The starting design was a nanobody modelled against a NIPSNAP domain-containing protein from Bacteroidota, lying across a helix, a loop and a strand of the target. Structures and outcomes here were all computed, so every statement about binding is a prediction rather than a measurement.

Target sequence: MAFHNKETSIESPIHQLRIYQVPKENRMVFHERFRDHAHRIMKKYGFNIVSIWESNFNNKVEFVYLLEWKDKKTMENAWKNFMADQEWKDIKKESSKIHGTFVENIEDRTLMLTDYSPQKKLLKE

Starting nanobody: QVQLVESGGGLVQAGGSLRLSCAASGFTFRIESEYWYRQAPGKEREWVAAIWVDDGDTRYADSVKGRFTISRDNAKNTVYLQMNSLKPEDTAVYYCNVLSQISSYTFRAYWGQGTQVTVSA

Predicted starting complex, target first:
Amino acid sequence: MAFHNKETSIESPIHQLRIYQVPKENRMVFHERFRDHAHRIMKKYGFNIVSIWESNFNNKVEFVYLLEWKDKKTMENAWKNFMADQEWKDIKKESSKIHGTFVENIEDRTLMLTDYSPQKKLLKE
Amino acid sequence: QVQLVESGGGLVQAGGSLRLSCAASGFTFRIESEYWYRQAPGKEREWVAAIWVDDGDTRYADSVKGRFTISRDNAKNTVYLQMNSLKPEDTAVYYCNVLSQISSYTFRAYWGQGTQVTVSA
């Protein structure tokens, strides 16, 4: 390692990339549920969303978002609390009763910024 | 390995009954909910019935309400669809769908290969 970057290597945030494969018939209601409910409830538990994207790849709808976390423990605690939130559990159940399955698959990847990334953190203060 | 095996399909006269089964095996993670879907020739796939594993709550599409009943045997990891008062418009391939929590914050849907139901006039 040519340089030892004390600031970046010790206190660098981690990123979490979420890729949802969404049934085509539920594309619009999935976005509505996320925009109107999930996003707000995630903020209650300290989720820091960097960006949200949609992708169409191989005739599949993908919903993609990137999270920024202080560290892995913070990430795991926030997810535990979000998944236990009674309002969110009720919203998921009620929407699925009307529209069926909202998710075919979720990929989840932990990412670390490289020392040559143009940005050292992705969210502004 | 995860497997979903549907059975109980077949040919039946209008007004008759069938019971479909979907046996789930190889799940090492929590099953959250199970669905029956159907797809008739030339039509979009549609959900028919849903059951939530934790509380046994159920829901039905309007087209089958009062005629179909979804139920689950937790000990056998098997979901059933009791179909009564069958109509020719119920003719379709019926699919079992399971939503499983595969980690603390990821989910995956699994599908069976389907079972044919044919209702003759």
């Amino acid at each position: 390692m040519a340089f030892h970057n004390k600031e970046t290597s010790i206190e660098s945030p981690i990123h979490q990339l979420r890729i949802y494969q969404v049934p085509k018939e539920n594309r619009m209601v999935f976005h509505e549920r996320f925009r109107d409910h999930a996003h707000r409830i995630m903020k209650k538990y300290g989720f820091n969303i960097v960006s949200i994207w949609e992708s169409n790849f191989n005739n599949k709808v993908e919903f993609v978002y990137l999270l920024e976390w202080k560290d892995k423990k913070t990430m795991e605690n926030a997810w535990k609390n979000f998944m236990a939130d009674q309002e969110w559990k009720d919203i998921k159940k009620e929407s699925s009763k009307i529209h069926g399955t909202f998710v075919e698959n979720i990929e989840d990847r932990t990412l670390m910024l490289t020392d040559y990334s143009p940005q050292k953190k992705l969210l502004k203060e | 390995q995860v497997q979903l095996v549907e059975s109980g399909g077949g040919l039946v006269q209008a007004g008759g009954s069938l019971r479909l089964s979907c046996a789930a095996s190889g799940f090492t993670f929590r099953i959250e909910s199970e669905y029956w879907y159907r797809q008739a020739p030339g039509k979009e796939r549609e959900w028919v019935a849903a059951i939530w594993v934790d509380d046994g709550d159920t829901r039905y599409a309007d087209s089958v309400k009062g005629r179909f009943t979804i139920s689950r045997d937790n000990a056998k990891n098997t979901v059933y669809l009791q179909m009564n008062s069958l109509k020719p418009e119920d003719t379709a391939v019926y699919y079992c769908n399971v939503l499983s929590q595969i980690s603390s914050y990821t989910f995956r849907a699994y599908w069976g290969q389907g079972t044919q139901v044919t209702v003759s006039a």

Numbering runs sequentially along each chain, without an antibody scheme. CDR2 of the binder faced the target's helical Lys93 and Lys97, while the binder's Tyr35, Tyr37, Trp47 and Asn97 gathered around the target's Gly100–Thr101 loop. In CDR3, Phe107 and Ala109 paired backbone to backbone with the target strand at Ile106 and Glu104, and Tyr105 lay against the target's Trp79 and Asp108.

The first round tried Trp52→Met + Phe107→Asp, and the result was superior by the score. In CDR2, methionine still rested on the target's Lys93 and Lys97 but left Ser96. In CDR3, aspartate kept the backbone pairing while giving up the ring's packing on the target's Met83 and Ile106. The binder's Arg59 gained a salt bridge to the target's Glu94, and Asp57 lost one to Lys93. These contacts did not readily explain the gain, but the pair became the working design.

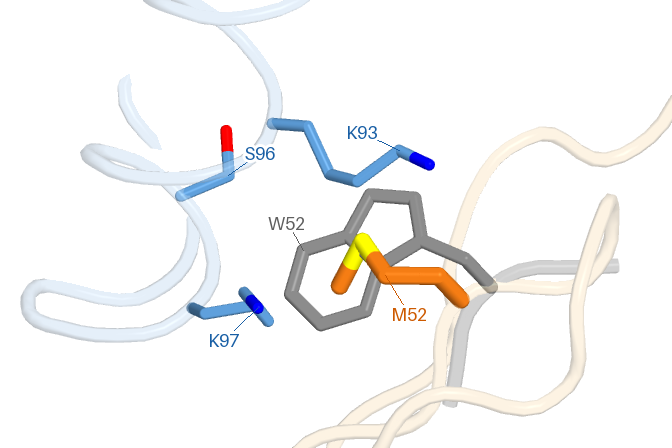
Trp52→Met beside target Lys93, Ser96 and Lys97, with the old side chain gray, the new one orange and target residues blue. Dashes in these pictures mark polar contacts in a single prediction; the description keeps to bonds found in a majority of the models.

Round two brought Tyr105→Arg + Asp107→Phe, and the predicted effect was positive. Arginine kept the backbone hydrogen bond to the target's Arg18 and the packing on Trp79, and added salt bridges to Glu76 and Asp108. The restored phenylalanine covered the target's Met83 and Ile106 again. Charge pairing and hydrophobic burial plausibly outweighed having Arg18's like charge nearby, and both substitutions were carried forward.

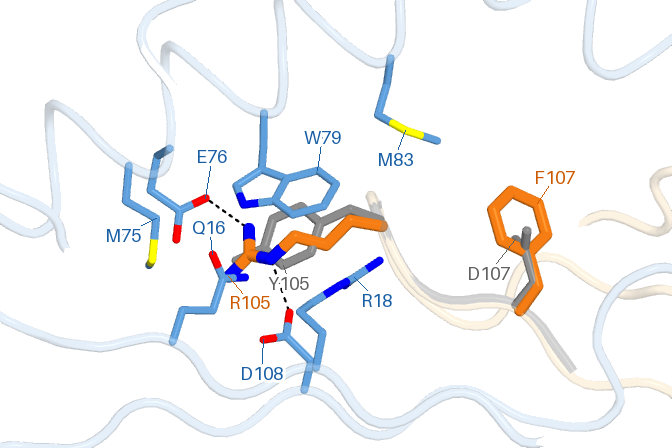
Tyr105→Arg + Asp107→Phe near target Arg18, Glu76, Trp79, Met83 and Asp108.

Met52→Trp + Arg59→Trp + Ser100→Ala, in round three, was superior by the score. In CDR2, Arg59 had bridged to the target's Glu94 and leaned on Lys97; tryptophan instead spread over Lys93, Ser96 and Lys97, probably suiting the lysines' long aliphatic stems. Trp52 packed only on the target's Lys93, and CDR3 position 100 made no lasting contact either way. The binder's Glu32 also reached the target's Lys92, and Tyr35 hydrogen-bonded to the Ser96 backbone. All three substitutions entered the working design, their separate contributions unresolved.

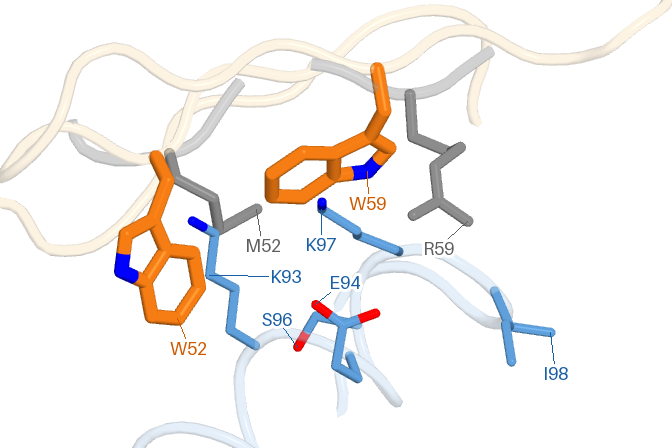
Arg59→Trp + Met52→Trp against target Lys93, Glu94, Ser96 and Lys97.

With Tyr35→Leu + Trp59→Tyr + Arg105→His in round four, the predicted effect was strongly negative. In CDR1, leucine still touched the target's Gly100 but had no hydroxyl for the Ser96 backbone, and the smaller ring at 59 also lost Ser96. Histidine hydrogen-bonded to the target's Gln16 and Asp108 in place of arginine's salt bridge. Any of these could have mattered, and the working design stayed as it was.

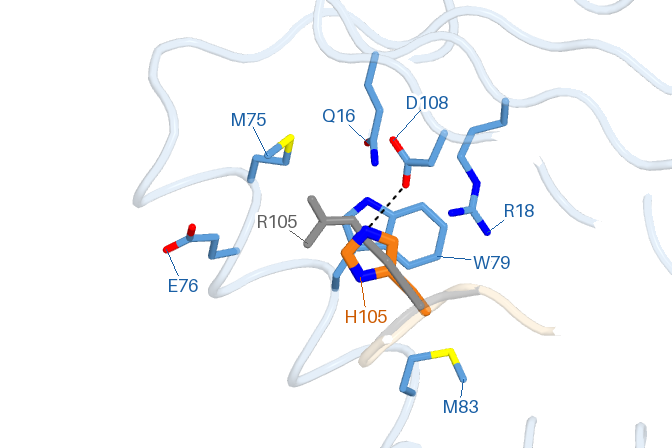
Arg105→His among target Gln16, Arg18, Trp79, Met83 and Asp108.

Round five, Trp59→Asp + Ala109→Asn, was far inferior by the score. Aspartate might seem a natural partner for the target's lysines, yet it formed no salt bridge and touched only Lys97. Asparagine kept the strand pairing and added contacts with the target's Thr101 and Val103. Losing the broad tryptophan surface seemed the likelier cost, and neither substitution was kept.

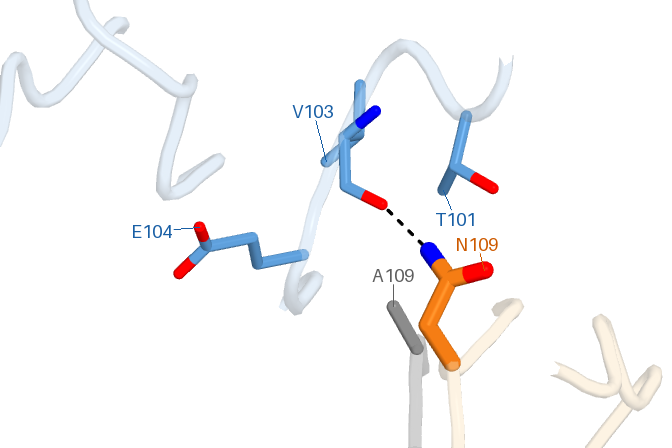
Ala109→Asn beside target Thr101, Val103 and Glu104.

Glu32→Phe + Asn97→Tyr followed in round six and had a large negative predicted effect. Phenylalanine in CDR1 could not replace the salt bridge to the target's Lys92. Tyrosine at the base of CDR3 kept a hydrogen bond to the target's Thr101 and added one to the Val103 backbone, but the binder's Tyr37 and Trp111 each lost one. The ring may have crowded its neighbours; the pair was dropped.

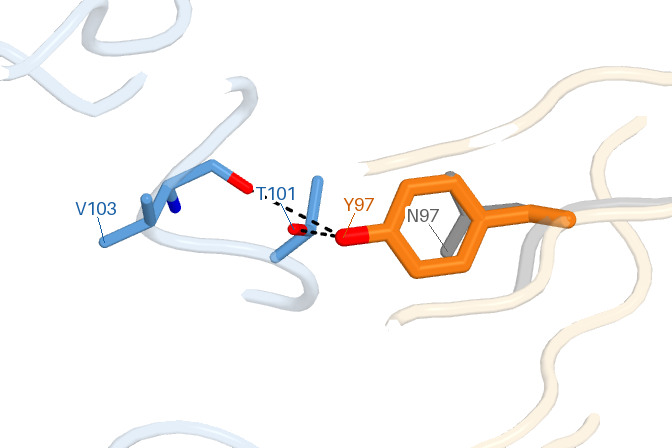
Asn97→Tyr beside target Thr101 and Val103.

In round seven, Tyr35→Lys + Arg105→His proved much inferior by the score. Lysine only grazed the target's Gly100 and Thr101, losing tyrosine's packing and its hydrogen bond to Ser96. Histidine again exchanged the salt bridge with the target's Asp108 for hydrogen bonds. The binder's Asn97 and Arg108 lost hydrogen bonds too, suggesting a wider loosening, and the working design stood.

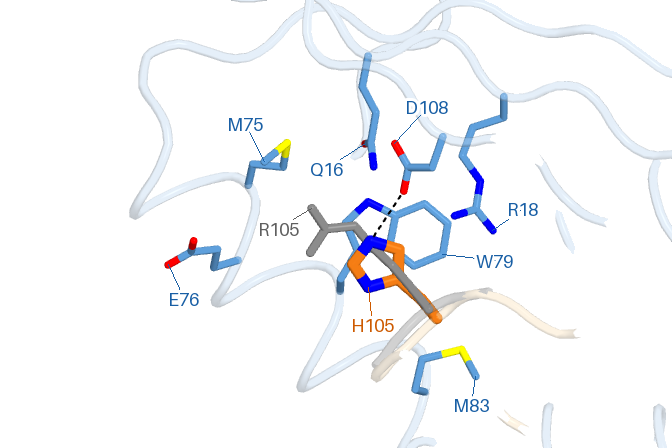
Arg105→His with target Gln16, Arg18, Trp79 and Asp108.

The predicted effect of Tyr35→Leu + Asp55→Glu, in round eight, was negative. Leucine once more lacked the hydrogen bond to the target's Ser96. Glutamate in CDR2 preserved the charge but lost aspartate's salt bridge to the target's Lys93, hinting that reach mattered as well. The binder's Glu32 and Asp57 also lost bridges to lysines, and the pair was set aside.

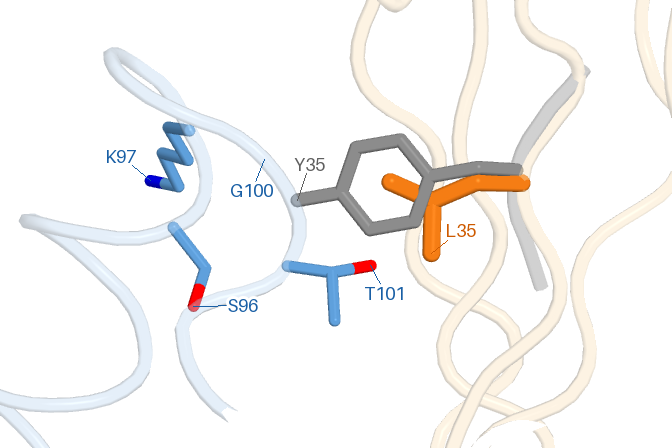
Tyr35→Leu near target Ser96, Lys97, Gly100 and Thr101.

Round nine put Arg105→Leu + Phe107→Leu + Arg108→Ile into CDR3, which came out far inferior by the score. The backbone hydrogen bonds survived, but Leu105 could not pair with the charge of the target's Asp108, Leu107 no longer reached Met83, and Ile108 lost arginine's hydrogen bond to Asn105. Aliphatic side chains apparently served this partly polar surface poorly, and none was retained.

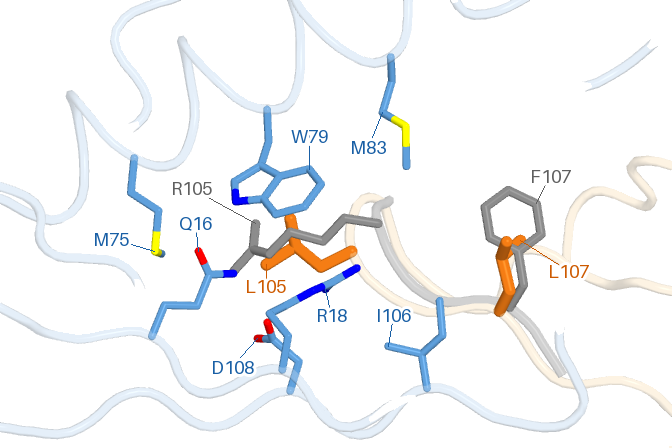
Arg105→Leu + Phe107→Leu near target Arg18, Trp79, Met83, Ile106 and Asp108.

For Asp55→Thr + Ala109→Pro in round ten, the predicted effect was sharply negative. Neutral threonine gave up the salt bridge to the target's Lys93. Proline, which has no amide hydrogen, packed on the target's Glu104 and Asn105 but lost alanine's backbone pairing with Glu104. Either loss could account for the result, and the working design was unchanged.

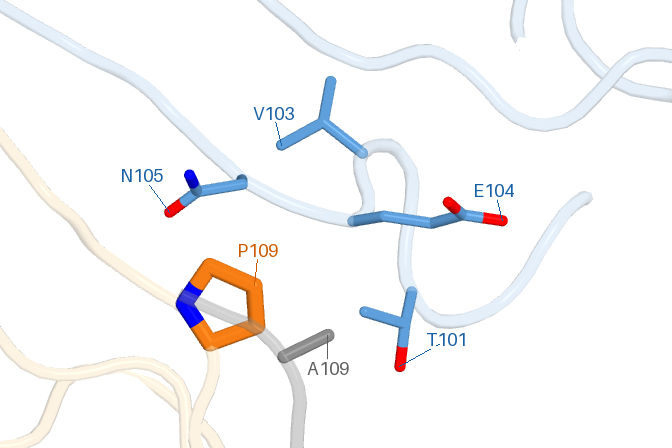
Ala109→Pro against target Val103, Glu104 and Asn105.

Round eleven combined Asp55→Glu + Asn97→Gly and was markedly inferior by the score. Glutamate again hardly met the target's Lys93, and glycine had no side chain to hydrogen-bond with Thr101. The binder's Tyr35 and Tyr37 also lost their bonds to the target backbone, so Asn97 may have helped organise this polar cluster. Both substitutions were discarded.

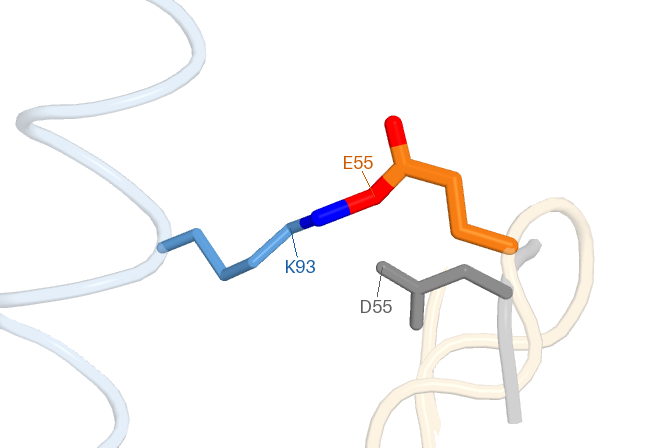
Asp55→Glu beside target Lys93.

Tyr35→Asn + Asp57→Arg + Leu99→Ile, in round twelve, had a strongly negative predicted effect. Asparagine lost tyrosine's contacts with the target's Ser96 and Gly100. Arginine in CDR2 found the target's Asp90 and Glu94, but surrendered the bridges to Lys93 and Lys97 and placed a positive charge beside Lys93. In CDR3, isoleucine packed on the target's Thr101 where leucine had only brushed Val103. The new contacts apparently did not repay the losses, and the set was dropped.

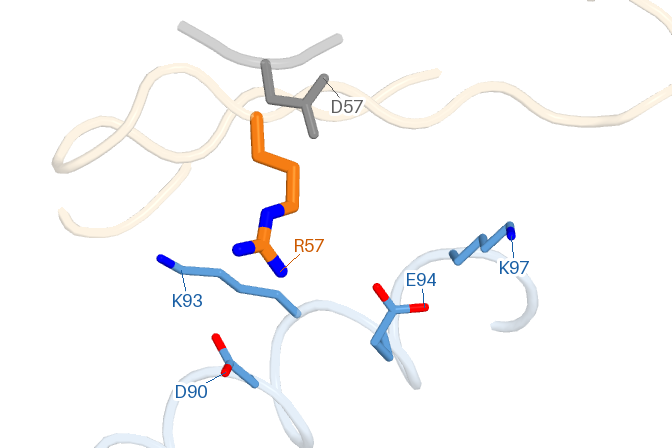
Asp57→Arg among target Asp90, Lys93, Glu94 and Lys97.

Round thirteen tested Trp59→Arg + Arg105→Phe, a combination far inferior by the score. Arginine at 59 touched only the target's Lys97, like charge against like. Phenylalanine packed on the target's Arg18, Trp79 and Asp108 but formed no salt bridge. The ring and the cation each seemed better suited to their previous sites, where the working design kept them.

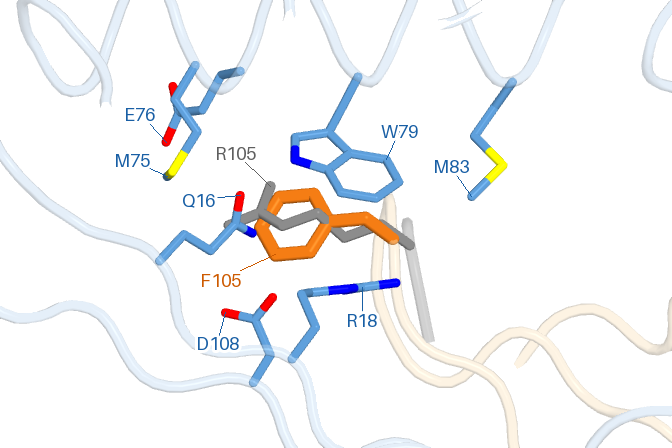
Arg105→Phe near target Arg18, Glu76, Trp79 and Asp108.

With Arg108→Gln + Ala109→Asn in round fourteen, the predicted effect was essentially neutral. Glutamine preserved the hydrogen bond to the target's Asn105 and added one to the Glu104 backbone. Asparagine kept the strand pairing and bonded to the target's Thr101, Val103 and Glu104, while the binder's Tyr37 and Asn97 each lost a bond to Thr101. Gains and losses perhaps cancelled, and the working design was not replaced.

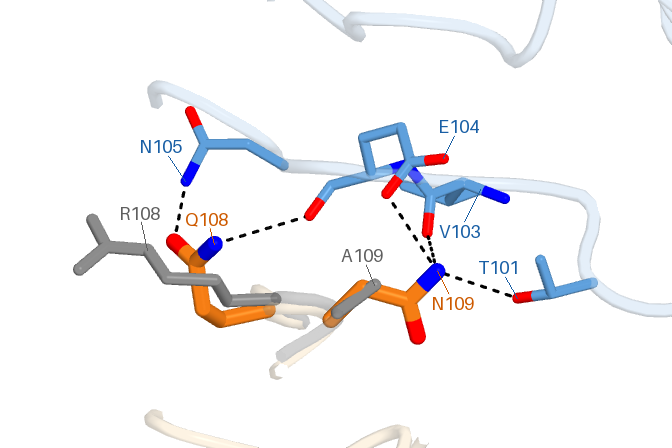
Ala109→Asn + Arg108→Gln along target Thr101, Val103, Glu104 and Asn105.

In round fifteen, Ser104→Arg + Ala109→Val in CDR3 was greatly inferior by the score. Arginine, like serine, scarcely touched the target's Met83, and valine kept alanine's contacts with Glu104. The binder's Trp47 lost its packing on the target's Lys97, and Trp111 its hydrogen bond to Glu104. The substituted residues' own contacts did not explain so large a drop, and neither was adopted.

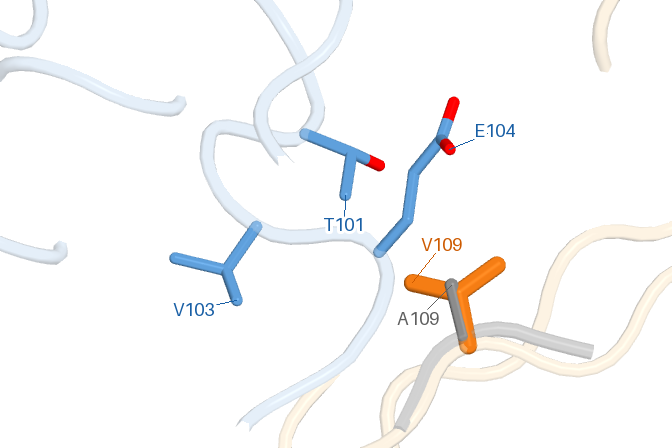
Ala109→Val beside target Thr101, Val103 and Glu104.

The best design overall was the one from round three, far superior to the start by the score and with a confidently predicted interface. Because positions 52 and 107 had reverted, its net changes were Arg59→Trp + Ser100→Ala + Tyr105→Arg.

Final nanobody: QVQLVESGGGLVQAGGSLRLSCAASGFTFRIESEYWYRQAPGKEREWVAAIWVDDGDTWYADSVKGRFTISRDNAKNTVYLQMNSLKPEDTAVYYCNVLAQISSRTFRAYWGQGTQVTVSA

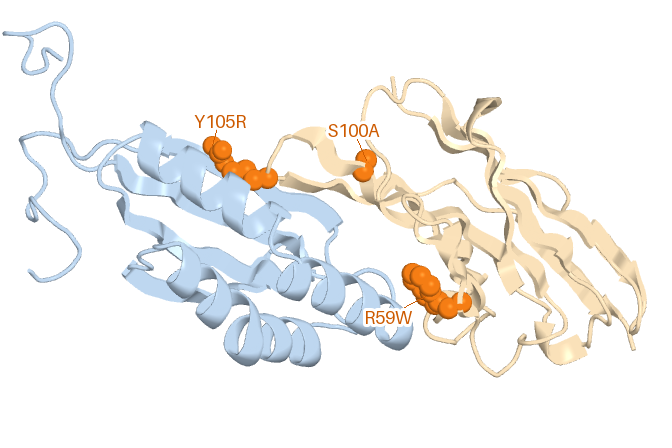
The final complex, with the target pale blue, the binder pale orange and side chains that differ from the start as orange spheres.

Since substitutions always came in groups, the preferences at single positions remained inferences. Against the target's lysine-rich helix, the predictions favored a broad aromatic, Trp59, supported by Trp47 and Trp52, with Glu32, Asp55 and Asp57 supplying negative charge. Around the target's Gly100–Thr101 loop, they favored hydrogen bonding from the binder's Tyr35, Tyr37 and Asn97.

Along the target strand, they favored intact backbone pairing at binder positions 107 and 109, with the framework's Arg45 and Trp111 engaging the target's Glu104. The best design also set Arg105 against the target's Trp79 and Asp108, and Phe107 over Met83 and Ile106, although an improved design had once carried aspartate at 107. The binder's Gln108 and Asn109 were tolerated together. The predictions argued against combinations that replaced the binder's Tyr35, Asp55, Trp59, Asn97 or Arg105, put positive charge in CDR2 beside the target's lysines, or placed proline or valine at 109.